# Minibinder design against an LprI-domain protein

The target was a lysozyme inhibitor LprI N-terminal domain-containing protein from Cognatiyoonia koreensis, and the sequence used may be one domain of it. The site was a mostly helical surface with hydrophobic patches, several arginines and a short glycine-containing loop.

Target sequence: MCSMRILLFVFLTAANPCFADLSSPEAQLRTFANCAGRLTAQLEFEWLMLDGNSAATQEQRQQIVDILNSMIPDGRGREVLAWRTDARAAQRGLLERAQFASDNTDAAWAKKAAARYLASCTAFLLS

Starting binder, 88 residues: DFKELLKEFFAFIIRLISKLEKNNDDDDDEELEEVFLDDLEILVALFIKFVKGDKDKKTVKQFKRVLNAIDDDFIEYLKLVKKDDDDD

Predicted complex (target, then binder):
Amino acid sequence: MCSMRILLFVFLTAANPCFADLSSPEAQLRTFANCAGRLTAQLEFEWLMLDGNSAATQEQRQQIVDILNSMIPDGRGREVLAWRTDARAAQRGLLERAQFASDNTDAAWAKKAAARYLASCTAFLLS
Amino acid sequence: DFKELLKEFFAFIIRLISKLEKNNDDDDDEELEEVFLDDLEILVALFIKFVKGDKDKKTVKQFKRVLNAIDDDFIEYLKLVKKDDDDD
């Protein structure tokens, strides 16, 4: 009797933490601020280093920024700016390592990491 | 034309400094100054890139488009800072 109730409780607890982490307003704010910063760095890297069309990246960045701006609580603007700036620097670092690192394994890893971060951000905009 | 790229470059810098000066106070300087310096670094690198390329009407138009995007970003940063100041 007790062991069966304990097993059901543990199963429900394990499932709940996964869903709660995805729905937190604080986590959403941090996630979109991070994405705004990383898309900004991606767009700037495309302007500087690539000859490709940056219009898609610019549109994605703007959509993320619009979502972010709709959720910022009063009095937290500077905190959000700092998060965007930190994420911009982090993504810039990965893109520079991907392009210029002398260690090919490190460059390949940085390229994959930069792409994974961007893919997770643009996934919010699929439609 | 190099003269057109240079005119656009300096005109943009003057506008960006003017916006920073209008919105400057002690609490704003640290975050806005960091963002301004990051934008200035990108702007200088972009100017050098565009000067090295063909200096035709297409190049000047593309440089202006990139400048407008940077300006829009800076306006957004100013709104974030101003949102905090308005709450005080």
């Amino acid at each position: 009797m007790c062991s069966m109730r304990i097993l059901l409780f543990v199963f429900l607890t394990a499932a709940n933490p996964c869903f709660a982490d995805l729905s937190s307003p604080e986590a959403q704010l941090r996630t979109f601020a991070n994405c705004a910063g990383r898309l900004t760095a991606q767009l700037e890297f495309e302007w500087l280093m690539l000859d490709g069309n940056s219009a898609a990246t610019q549109e994605q960045r703007q959509q993320i920024v619009d979502i972010l701006n709709s959720m910022i609580p009063d009095g937290r603007g500077r905190e959000v700016l700092a998060w965007r700036t930190d994420a911009r620097a982090a993504q810039r670092g990965l893109l520079e390592r991907a392009q210029f690192a002398s260690d090919n394994t490190d460059a390949a890893w940085a390229k994959k990491a930069a792409a994974r971060y961007l893919a997770s951000c643009t996934a919010f905009l699929l439609s | 034309d190099f003269k057109e790229l240079l005119k656009e470059f300096f005109a943009f810098i003057i506008r960006l400094i003017s916006k920073l000066e209008k919105n400057n106070d002690d609490d704003d300087d640290e975050e806005l100054e960091e963002v301004f310096l990051d934008d200035l670094e990108i702007l200088v690198a972009l100017f050098i890139k565009f000067v090295k390329g063909d200096k035709d009407k297409k190049t000047v138009k593309q440089f202006k488009r990139v400048l407008n995007a940077i300006d829009d970003d800076f306006i957004e940063y100013l709104k974030l800072v101003k949102k905090d100041d308005d709450d005080d």

No experiment backs these structures or binding outcomes; all are predictions. The binder met the target through its second and third helices, covering target W47 and L48 at one end and target R78 and L81 at the other. In each round, a script made substitutions in the incumbent, the best binder so far, and the variant was compared with it.

Round 1. Y77L/D84Q changed helix 3. Y77 had rested against target L81 and R84, while D84 had hydrogen-bonded to the backbone of target R76, G77 and R78 and formed a salt bridge with R78. The predicted loss was large, with no reliable pose. A short carboxylate suits a run of backbone NH groups, so removing it may have been costly, though the smaller side chain at 77 could also be responsible.

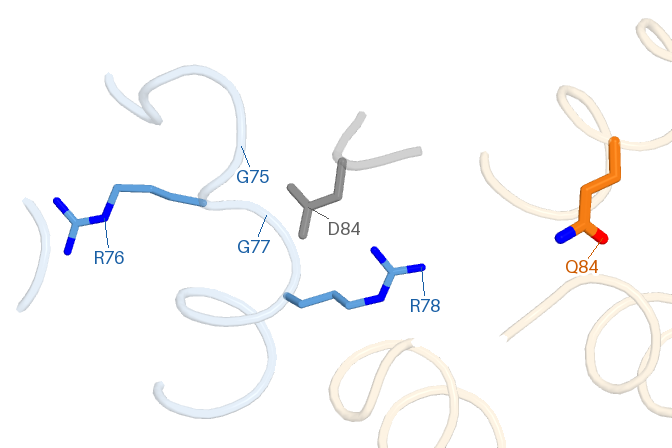
D84Q overlaid on the earlier pose by target G75, R76, G77 and R78, with the old side chain gray, the new one orange and target residues blue. Throughout, dashed lines are the polar contacts of just the one model drawn; the text goes by what most predictions agree on, which may be fewer bonds.

Round 2. I42W replaced a helix 2 isoleucine that lay against target E44. The variant was predicted to bind far worse and could not be placed with confidence. The indole was probably too bulky for the space.

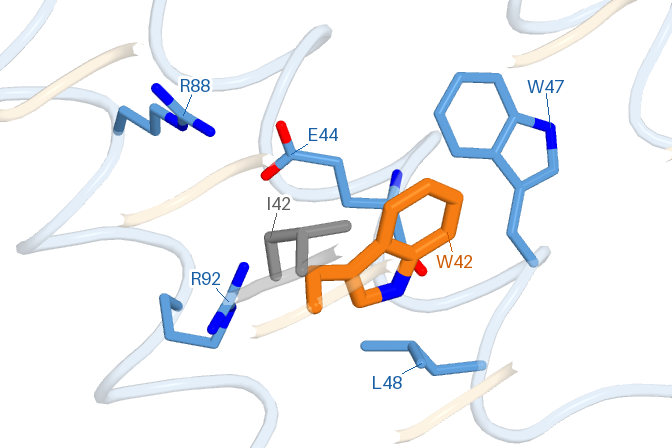
I42W overlaid on the earlier pose, with target E44, W47, L48, R88 and R92.

Round 3. I42E/V66F altered the same contact with target E44, plus a helix 3 valine touching target W47. The modelled interaction got much weaker, and the pose was uncertain. Repulsion from target E44 and crowding at target W47 were both plausible causes.

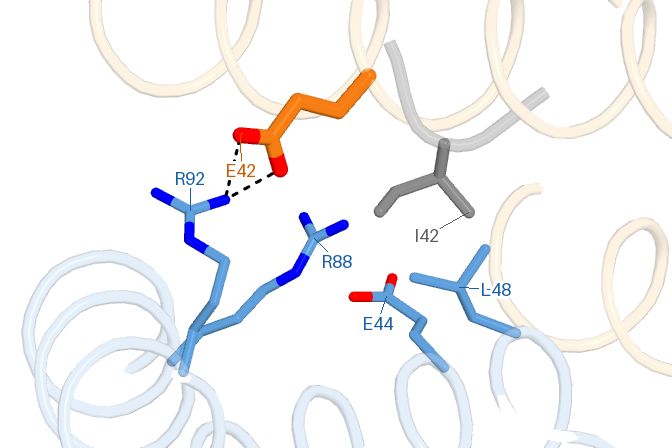
I42E with target E44, L48, R88 and R92.

Round 4. L80P/D84N, in helix 3, replaced the leucine covering target G77 and L81 and the aspartate holding the target backbone at R76 to R78. This was expected to hurt badly, and no dependable pose emerged. Proline may have disrupted the helix, and asparagine lacks the charge to pair with target R78.

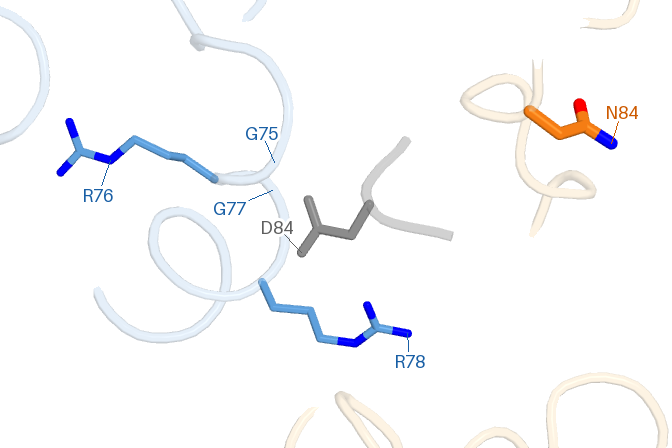
D84N overlaid on the earlier pose, with target G75, R76, G77 and R78.

Round 5. D39E/D84L combined another change at 84 with one in helix 2, where D39 had paired with target R88 while sitting near the like-charged target E44. A predicted loss followed. Neither new residue kept a steady contact, and binder D85 lost its salt bridge to target R78, although binder D38 picked up target R88. Leucine cannot accept backbone hydrogen bonds, which probably contributed.

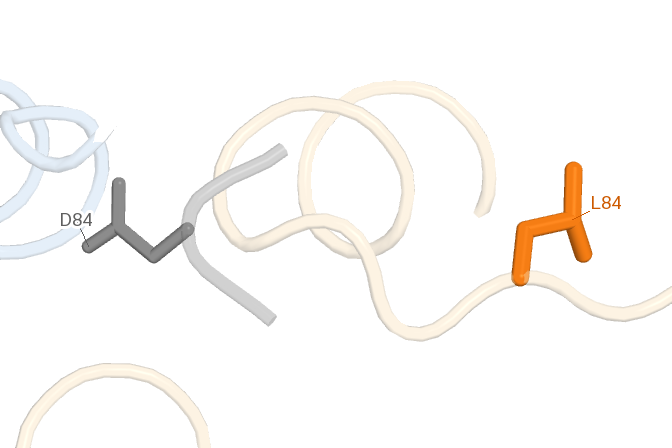
D84L with the old binder overlaid on the new pose, and no target residue near enough to draw.

Round 6. E31D shortened a helix 2 side chain that had leaned on target R78. Binding was predicted to be worse. D31 touched target L81 instead, perhaps bringing its charge too close to a hydrophobic surface.

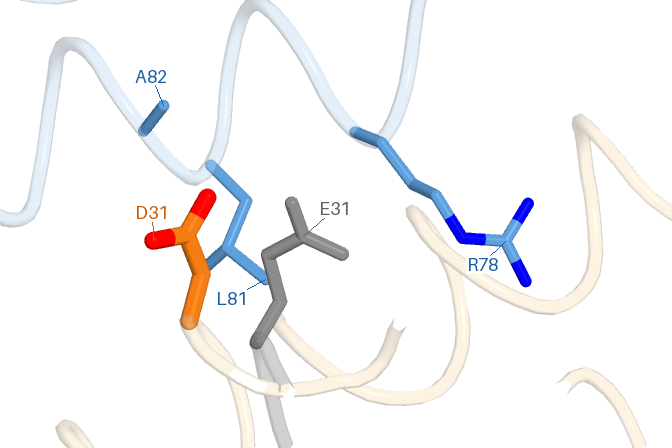
E31D with target R78, L81 and A82.

Round 7. D26N/V66I changed a loop residue with no steady target contact and the valine against target W47. The modelled interaction got stronger, and the variant became the incumbent. I66 still touched W47, and N26 stayed clear of the target. An extra methyl group may have fitted the indole better, but removing a charge from the acidic binder loop could also have helped.

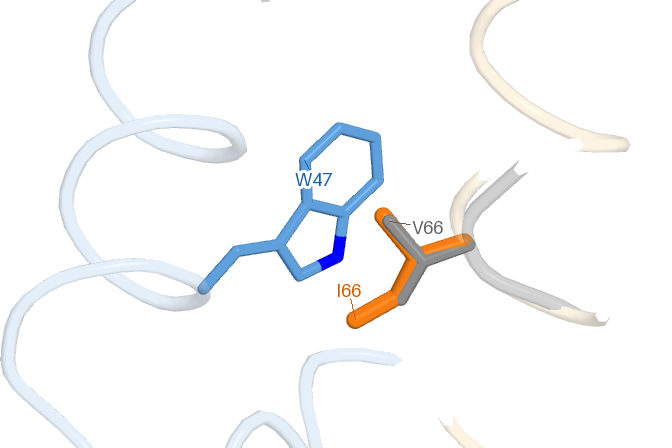
V66I with target W47.

Round 8. D39Y/A69N replaced the partner of target R88 and a helix 3 alanine against target W47. The pair was expected to hurt. Y39 only grazed the target, while binder N69 kept the W47 contact and hydrogen-bonded to target Q58. That bond apparently did not offset other changes, including the loss of binder K49's hydrogen bond to the target W47 backbone.

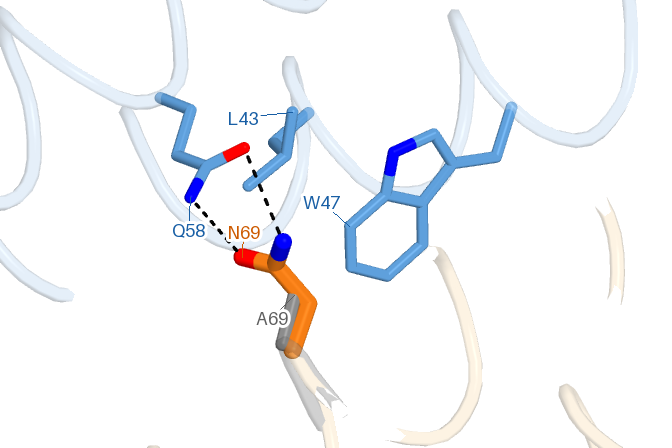
A69N with target L43, W47 and Q58.

Round 9. K83E/D85E changed the end of helix 3, where K83 had hydrogen-bonded to the backbone of target I72 and D85 had paired with target R78. The result was a large predicted loss. Both glutamates hardly reached the target. Glutamate cannot donate lysine's hydrogen bond, and the longer acid at 85 may have been poorly placed for R78.

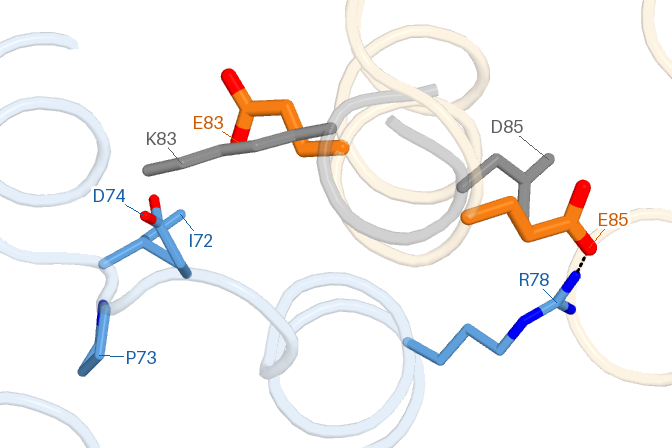
K83E/D85E with target I72, P73, D74 and R78.

Round 10. D38Q replaced a helix 2 aspartate that only brushed target T85 and R88. It was predicted to bind better and was carried forward. Q38 lay against both residues, hydrogen-bonding to the T85 backbone and to R88. Its longer reach and its ability to both donate and accept hydrogen bonds probably explained the gain.

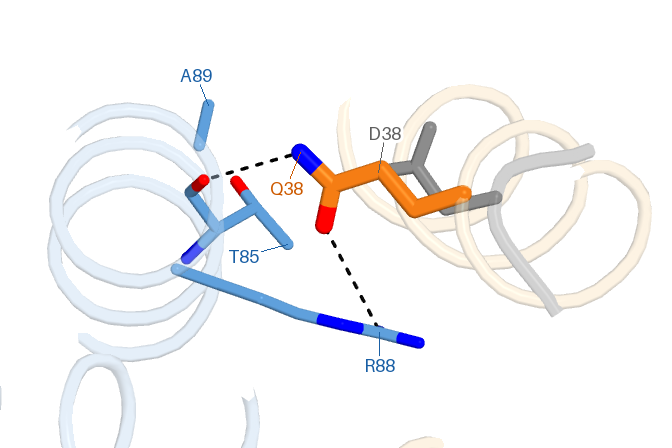
D38Q with target T85, R88 and A89.

Round 11. D29E/D39E lengthened two acids, one in the loop paired with target R78 and one in helix 2 paired with target R88. The modelled interaction weakened. E29 kept its salt bridge, whereas E39 lost its own and remained near target E44. This suggested that aspartate's length suited position 39, although that substitution was never tested alone.

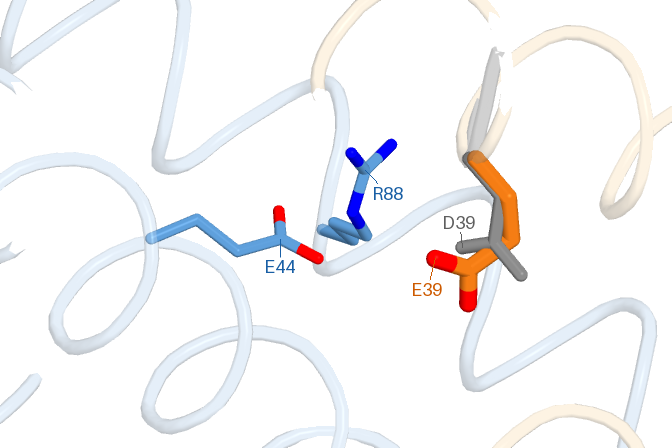
D39E with target E44 and R88.

Round 12. Q62L/E76A changed helix 3. Q62 had no steady target contact, while E76 had touched target V65, hydrogen-bonded to target N69 and paired with target R84. Predicted binding was far worse. Neither replacement engaged the target steadily, making the loss of E76's polar network the likelier cause.

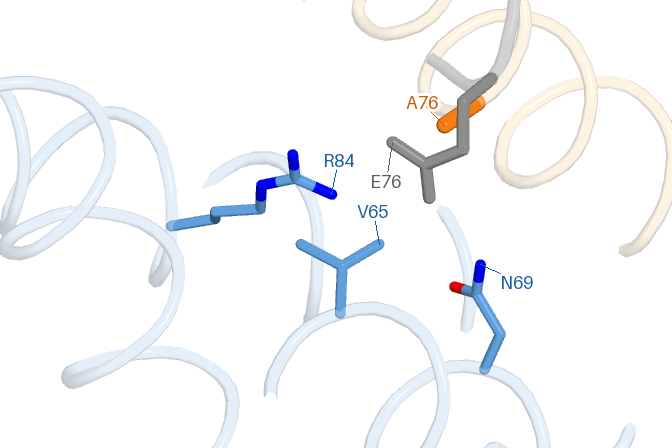
E76A with target V65, N69 and R84.

Round 13. K83R replaced the helix 3 lysine, which by then only skimmed target I72 and D74. Predicted binding was essentially unchanged, so the incumbent stayed. R83 settled against target I72, and either long basic side chain seemed acceptable at this edge.

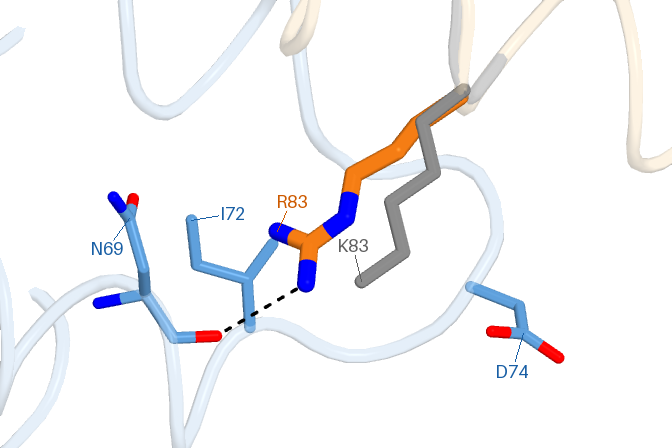
K83R with target N69, I72 and D74.

Round 14. E31A/I70V trimmed a helix 2 residue touching target R78 and L81 and a helix 3 residue touching target W47. The modelled interaction stayed about level, and the pair was not kept. Both smaller residues retained those contacts, suggesting that position 31 did not need a charge.

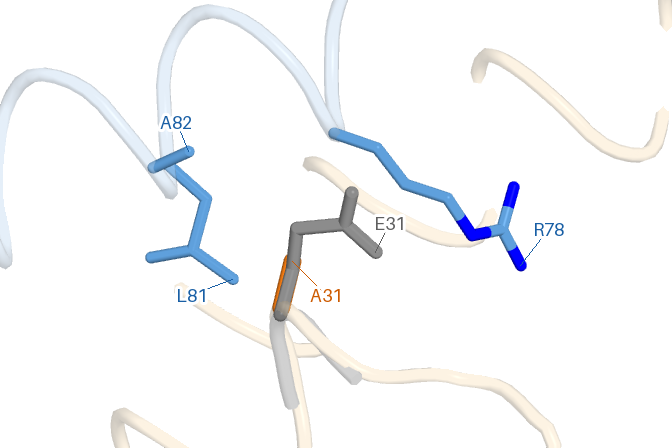
E31A with target R78, L81 and A82.

Round 15. E34K/L46Q changed helix 2, where E34 had grazed target T85 and L46 had covered target W47 and L48. This brought a predicted loss, even though K34 touched T85 and formed a salt bridge with target D86. Q46 kept the same neighbours, but binder I42 lost contact with target L48. A polar amide probably suited this hydrophobic patch less well than leucine.

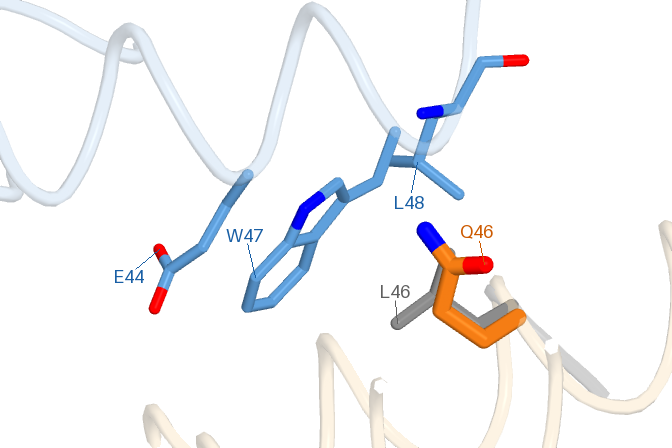
L46Q with target E44, W47 and L48.

Round 16. D29N neutralized the loop aspartate paired with target R78. It was expected neither to help nor to hurt, and was set aside. N29 barely reached R78, so this salt bridge seemed dispensable, perhaps because binder D84 and D85 also served that arginine.

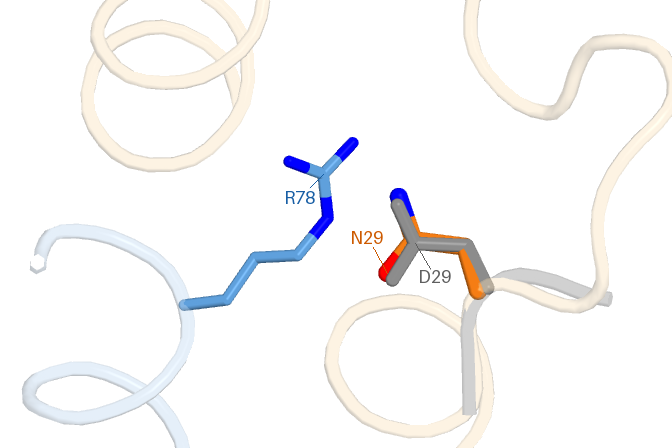
D29N with target R78.

Round 17. E41M/I42L, in helix 2, replaced the salt-bridge partner of target R92 and the isoleucine against target E44 and L48. The prediction hardly moved, and the incumbent remained. M41 made no steady contact, while L42 kept both neighbours. The salt bridge appeared to add little, unless leucine compensated for its loss.

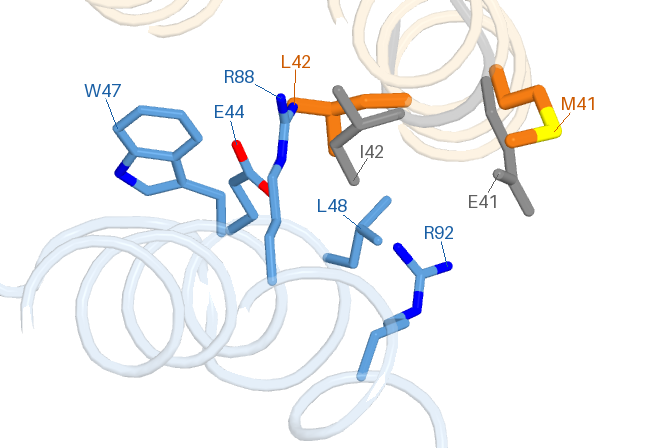
E41M/I42L with target E44, W47, L48, R88 and R92.

Round 18. D28K/I42F changed a loop residue without steady target contact and the same isoleucine against target E44 and L48. The pair gave a predicted gain and became the incumbent. K28 remained off the interface, while F42 added target W47 to its contacts. Binder L46 lost W47, and binder Q38 traded its hydrogen bond with target R88 for a backbone-mediated one with target R92. A phenyl ring may have filled space that tryptophan overfilled, though the loop's charge reversal could have contributed.

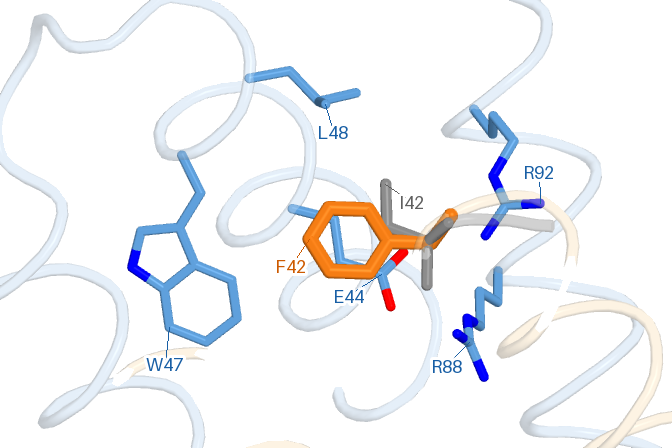
I42F with target E44, W47, L48, R88 and R92.

Round 19. E31H replaced the helix 2 glutamate resting on target R78 and L81. The modelled interaction became much weaker. The pose shifted, H31 hydrogen-bonded to target D86, and binder Q38 lost its hold on target T85. Since alanine had been tolerated, the ring's shape or its new partner was a likelier cause than the missing charge.

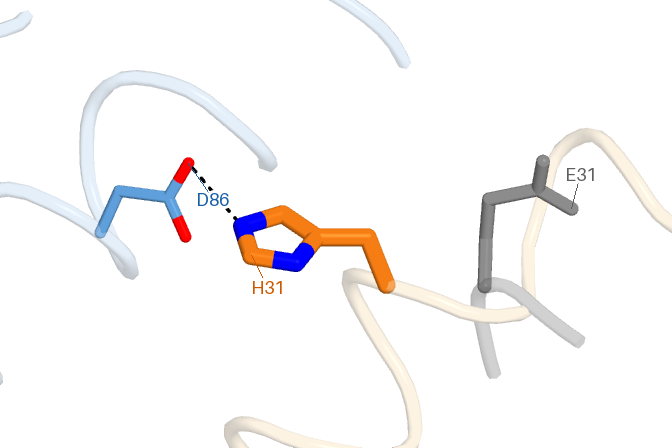
E31H with target D86, the old binder overlaid on the new pose.

The best design overall came from round 18 and carried D26N/D28K/D38Q/I42F/V66I. It had a confidently modelled interface and was predicted to bind far better than the starting binder.

Final sequence: DFKELLKEFFAFIIRLISKLEKNNDNDKDEELEEVFLQDLEFLVALFIKFVKGDKDKKTVKQFKRILNAIDDDFIEYLKLVKKDDDDD

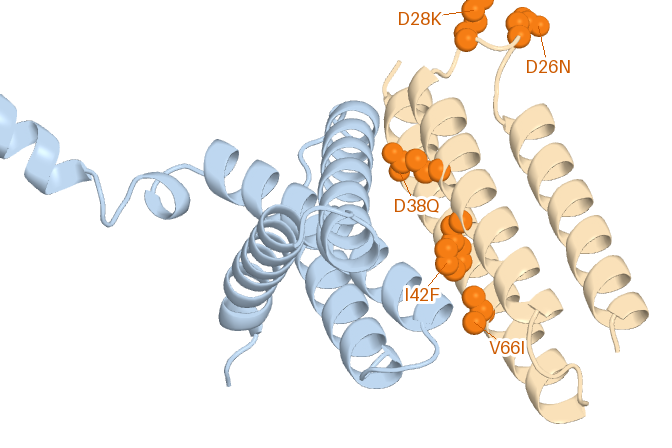
The final complex, with the target pale blue, the binder pale orange and side chains differing from the start as orange spheres.

For this target, the predictions favored hydrophobic cover over target W47 and L48, supplied by binder F42, L46, I66 and A69. They favored glutamine at binder 38 to reach target T85 and R88, and retaining binder Y77 and L80 over target L81. The preferred acids were binder D84 at the target's R76 to R78 backbone, D85 at target R78, E76 at target N69 and R84, and D39 at target R88. Apart from Q38, these preferences rested on paired substitutions, so individual contributions remained uncertain.

The charges at binder 29, 31 and 41 looked dispensable, and position 83 accepted lysine or arginine. The clearest choices to avoid were tryptophan at 42 and aspartate or histidine at 31. Paired substitutions also argued against polar residues at 42, 46 and 69, phenylalanine at 66, proline at 80 and glutamate at 83. A new hydrogen bond or salt bridge did not by itself ensure a predicted gain when established contacts were lost along the way.